The target is a dioxygenase from Leptospiraceae, possibly a single domain of it, and the binder is an 87-residue minibinder.

Target sequence: MIIVEGIDYIVIPTGDLDSTVKFYSELFDFETIEERSGEFAIMGLDNVNIKLLQLSGTKGALNDTKSPVISFVLDVDDFTEAIGELESKSIQIVKGPESRDGGEFLHFLDPSGNIIEINYKES

Starting design: GYELLKRIPKESFLAAYEEMKALFKEYKLESKGIFAYGLDVDEDGNPYYYTRYAAVDEDGEFYVAALLQYPDGRAFAELYRAEELPQ

All structures and outcomes here are computational predictions, and no effect on binding has been measured by experiment.

The binder's first helix lies against a target helix: F13, L14 and Y17 cover the target's T80, I83, E87, I93 and P97, and Y17 hydrogen-bonds to target E104. The binder's sheet follows the target loop from Q92 to E98. There, binder T51, Y53 and Q69 hydrogen-bond to the backbone of target G96, P97 and I93 respectively, while binder I34, Y37 and Y49 rest against the loop. Substitutions are always in the binder.

## Trial 1

A36→D + Y80→F changes two strand residues, neither in steady contact with the target. The variant ranks better and becomes the current lead. The new side chains also stay clear of the target, so contacts do not explain the gain.

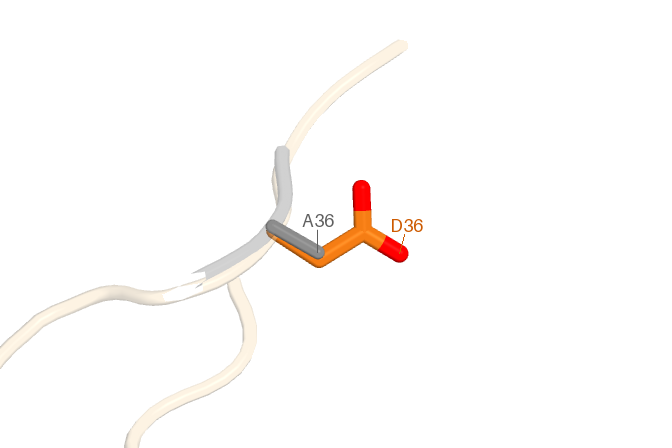
A36→D, with no target residue near enough to draw; in close-ups, old side chains are gray, new ones orange and target residues blue. These views use one predicted model apiece and draw its polar contacts as dashes; the discussion ignores those that don't recur across predictions.

## Trial 2

In G33→K + I34→E + Y37→E, the glycine grazes target E98, the isoleucine lies against K95 and E98, and the tyrosine against K66 and K95. This ranks far worse, and the model cannot place the binder reliably. Glutamates might seem to suit the target's lysines, but losing nonpolar cover for the lysine stems may cost more.

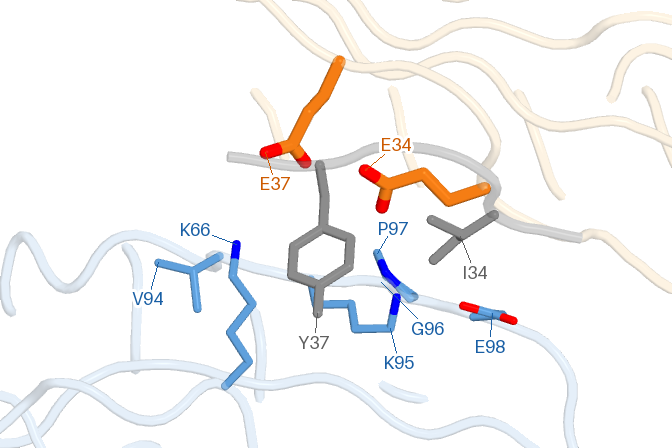
I34→E and Y37→E near target K66, K95 and E98.

## Trial 3

I34→E + Y37→P + Y50→H replaces the same isoleucine and tyrosine, plus a residue that brushes target V94. Affinity is expected to fall sharply, and the binding mode becomes uncertain. Proline lacks the backbone NH used in strand pairing and may disturb the sheet, though its share of the loss is unknown.

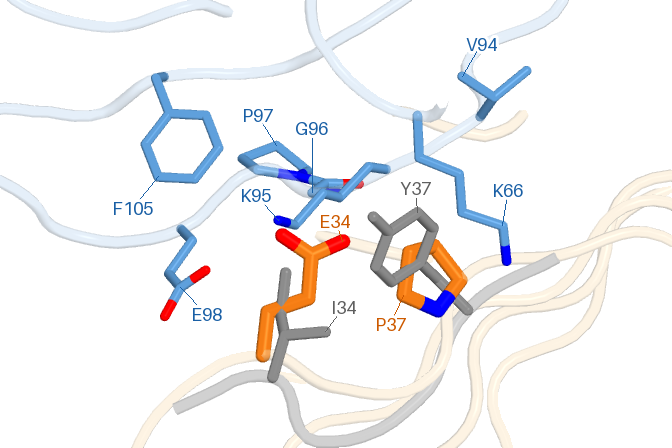
I34→E and Y37→P, overlaid on the earlier pose near target K66, K95 and E98.

## Trial 4

F13→M + I34→M + Y53→M alters residues touching target E87, I93 and P97 (F13), K95 and E98 (I34), and the P97 backbone (Y53). The design ranks far worse. M34 preserves its contacts, but M13 leaves I93 and P97 for I83, and M53 loses the hydrogen bond. Those losses plausibly outweigh binder Y17's new contacts with target D78 and F79.

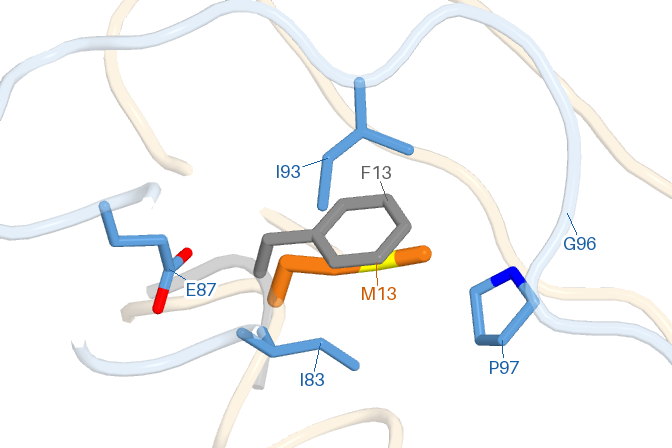
F13→M among target I83, E87, I93 and P97.

## Trial 5

I34→R + G38→Y replaces the isoleucine beside target K95 and E98, and a strand glycine that just reaches V94. A large drop in affinity is expected, with no dependable docking arrangement. Arginine could pair with target E98 but also repel K95, and tyrosine may crowd the space glycine leaves open.

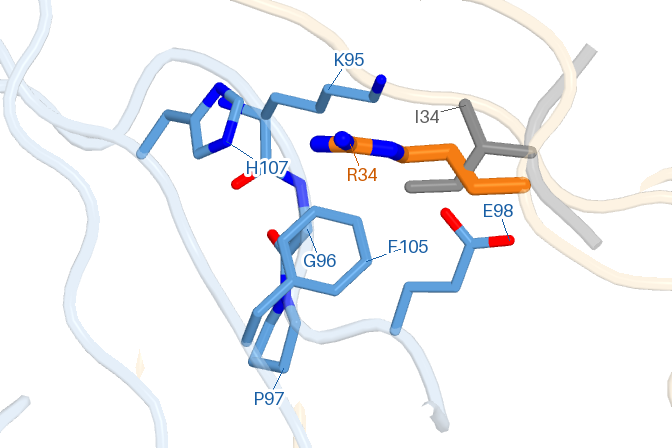
I34→R, overlaid on the earlier pose near target K95 and E98.

## Trial 6

Y53→R + Q69→N + P86→Q changes the residues bonded to the backbone of target P97 and I93, along with a proline that makes no lasting contact. The combination is expected to enhance affinity and becomes the current lead.

Both hydrogen bonds survive, and R53 adds a salt bridge to target E98. Binder Y17 also settles against target F79 and E104, bonding to the F79 backbone. The charge pair is a likely contributor, though this trial cannot separate the substitutions.

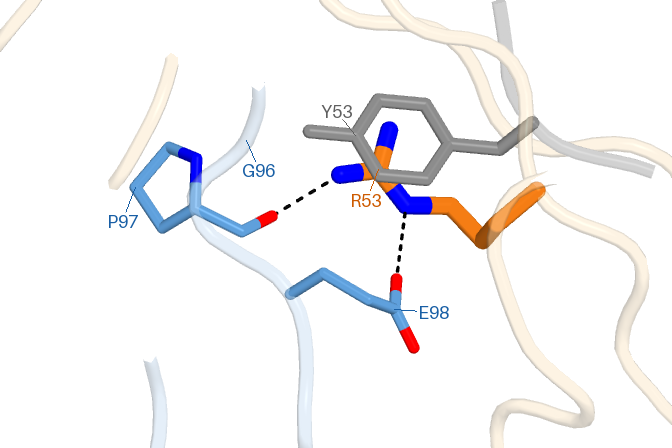
Y53→R beside target G96, P97 and E98.

## Trial 7

K6→L + T51→S pairs a position off the interface with the threonine that touches target G96 and bonds to its backbone. The pair ranks far worse, leaving the binder's position in doubt. Serine retains a hydroxyl and K6 has no steady partner on the target, so contacts offer no clear explanation.

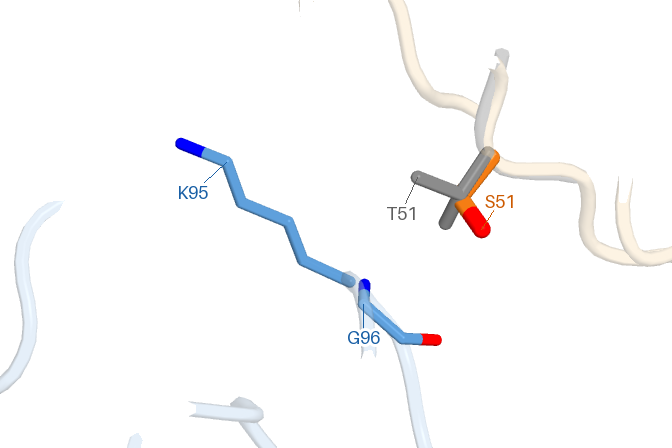
T51→S, overlaid on the earlier pose near target K95 and G96.

## Trial 8

Y17→S + Y37→F + T51→S involves Y37 at target K95, T51 at G96, and Y17, which spans target F79, I83, P97 and E104. This is expected to reduce affinity greatly, and no credible complex emerges. Y17→S is the natural suspect, since serine can neither fill the ring's space nor reach as far to hydrogen-bond.

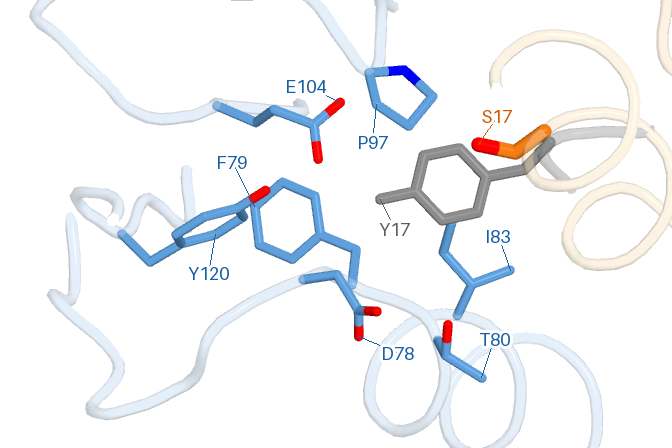
Y17→S, overlaid on the earlier pose near target F79, I83, P97 and E104.

## Trial 9

Before L14→V + K21→R + R53→D, the leucine touches target T80 and I83, while the lysine and arginine form salt bridges with D78 and E98 respectively. The variant ranks far below the current lead.

V14 keeps its contacts, and R21 switches to target E104. D53 puts a negative charge beside target E98 and loses the P97 bond, while binder S31 and N69 lose hydrogen bonds too. Repulsion probably accounts for part of the decline.

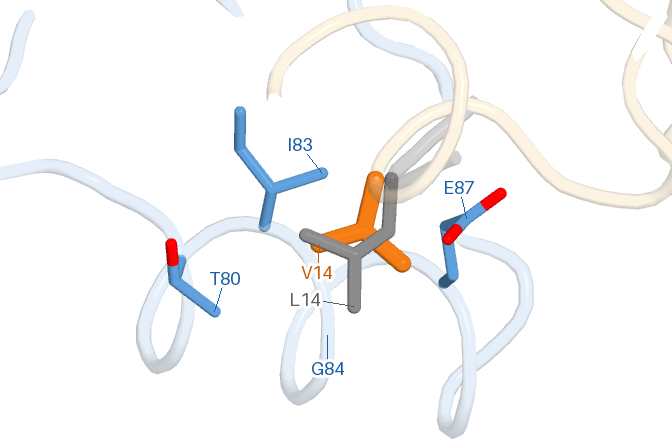
L14→V beside target T80, I83 and E87.

## Trial 10

V56→E alters a strand residue with no stable target contact. It ranks better and joins the current lead. Glutamate makes no such contact either, so the benefit is presumably indirect.

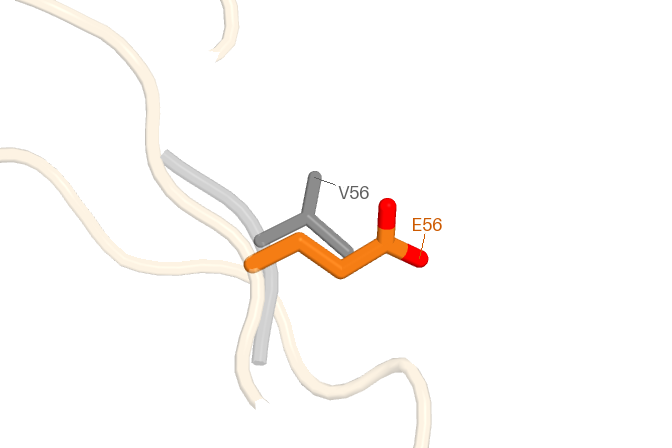
V56→E, with no target residue within drawing range.

## Trial 11

I34→K + T51→H + R53→Y changes the residues facing target K95, G96, P97 and E98. Expected affinity drops steeply, and the model finds no convincing placement. Lysine may repel target K95, histidine may be too bulky against G96, and tyrosine cannot form a salt bridge with E98.

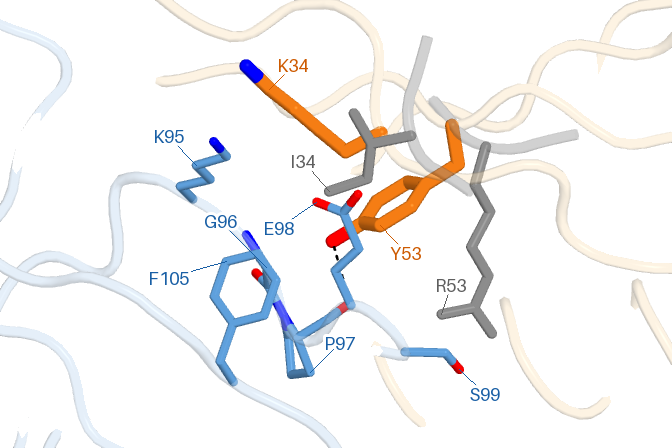
R53→Y and I34→K along target K95 to S99.

## Trial 12

In F13→Y + Y37→N + P71→V, the phenylalanine sits among target I83, E87, I93 and P97, the tyrosine meets K95, and the proline skims Q92. The result ranks far worse.

N37 still meets target K95 and V71 makes no steady contact. Y13 trades its former partners for target Q92, and binder S31 and R53 lose their bonds to E98. The added hydroxyl may fit poorly in this largely nonpolar site, shifting the binder.

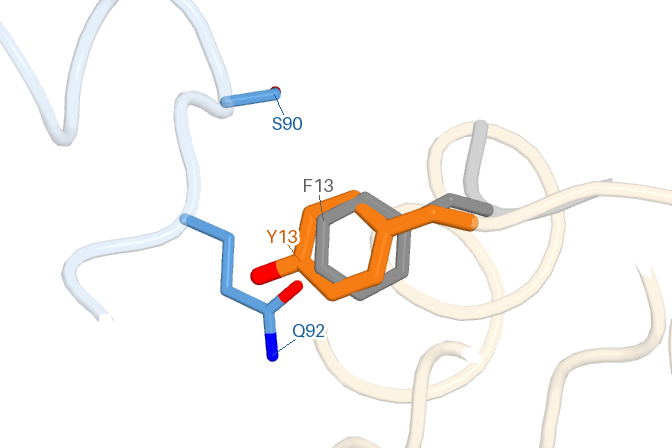
F13→Y near target S90 and Q92, with the old binder overlaid on the new pose.

## Trial 13

S12→T + L14→V + N69→M affects a light contact with target E87, the leucine against T80 and I83, and the bond to the I93 backbone. Much weaker binding is expected, and the docking is unresolved. V14 kept its contacts in trial 9, so suspicion leans toward methionine, which lacks asparagine's hydrogen-bonding amide.

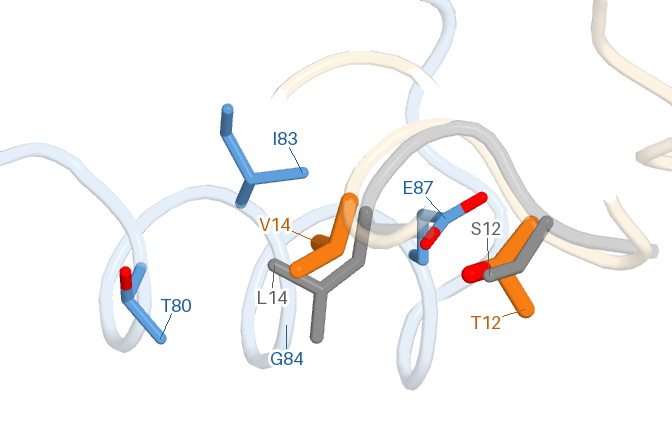
L14→V and S12→T, overlaid on the earlier pose near target T80, I83 and E87.

## Trial 14

R53→Y restores the starting residue in place of the arginine that bonds to the target's P97 backbone and pairs with E98. Alone, it ranks far worse. Tyrosine keeps the backbone bond but loses the salt bridge, and binder Y17 gives up its F79 contacts and its packing against E104. Arginine is therefore favored here, probably for both its charge and its effect on how the binder sits.

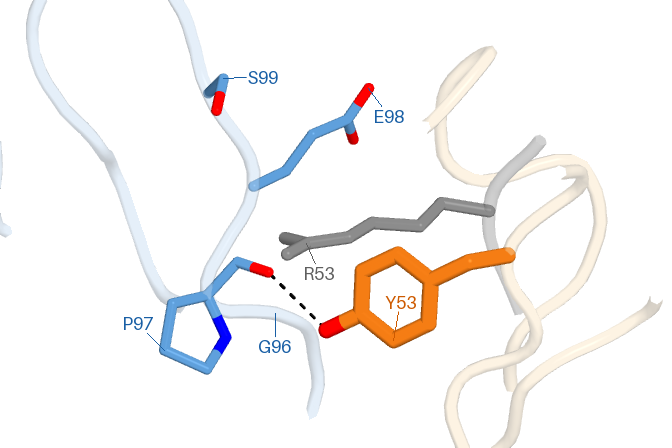
R53→Y beside target P97 and E98.

## Trial 15

G33→N adds a side chain where the binder passes lightly over target E98. This single substitution is expected to reduce affinity substantially.

N33 finds no steady partner. Binder S31 moves from target E98 to S99, I34 leaves K95, and R53 exchanges its P97 bond for S99 and E104. Glycine's small size or backbone flexibility seems to keep these neighbors aligned with the target loop.

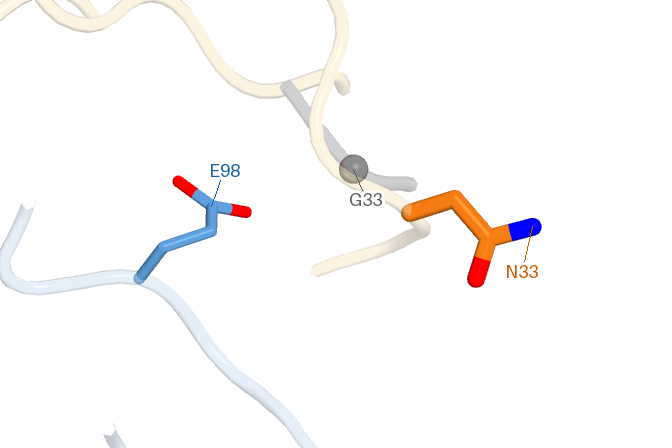
G33→N next to target E98.

## Trial 16

V41→E + D44→N + T51→S combines two positions away from the target with the threonine at target G96. The design ranks better, and all three substitutions are kept.

S51 preserves the backbone hydrogen bond without threonine's packing, and E41 and N44 make no steady contacts, so the interface does not explain the gain. Serine is evidently tolerated here, suggesting that the losses in trials 7 and 8 depend on the accompanying substitutions or the sequence background.

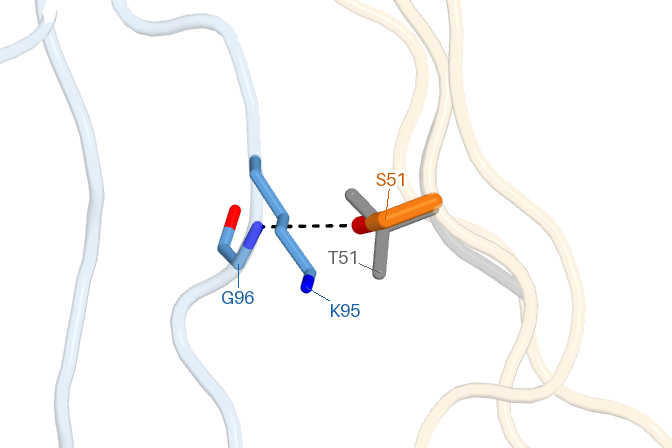
T51→S beside target K95 and G96.

## The final design

The best design overall carries A36→D + V41→E + D44→N + T51→S + Y53→R + V56→E + Q69→N + Y80→F + P86→Q. It ranks far better than the start, and its interface is predicted with confidence.

Final sequence: GYELLKRIPKESFLAAYEEMKALFKEYKLESKGIFDYGLDEDENGNPYYYSRRAAEDEDGEFYVAALLNYPDGRAFAELFRAEELQQ

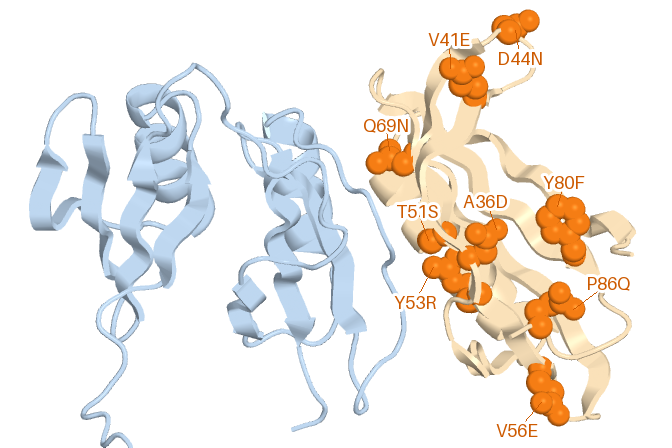
The final complex, target pale blue and binder pale orange, with side chains that differ from the start as orange spheres.

## What this target wants

At the target's helix and nearby P97, the predictions favor large, mostly nonpolar binder side chains: F13 against I83, I93 and P97, L14 against T80 and I83, and Y17, which also hydrogen-bonds to the F79 backbone and E104. Binder E18 and K21 add polar links to target T80 and D78.

Along the target loop, they favor hydrogen bonds to exposed backbone: an amide at binder position 69 for I93, a small hydroxyl at 51 for G96, and arginine at 53 for P97, with its charge paired to E98. Binder S31 and G33 also bond to target E98, while I34, Y37 and Y49 cover Q92, V94 and K95.

The clearest things to avoid, each tested alone, are asparagine for G33 and tyrosine for R53. Variants with an acid at 53, a charge at 34, or replacements for F13, Y17 or Y37 also rank poorly, though always alongside other changes. Positions off the interface are worth exploring, as V56→E shows, but contacts give little guidance there.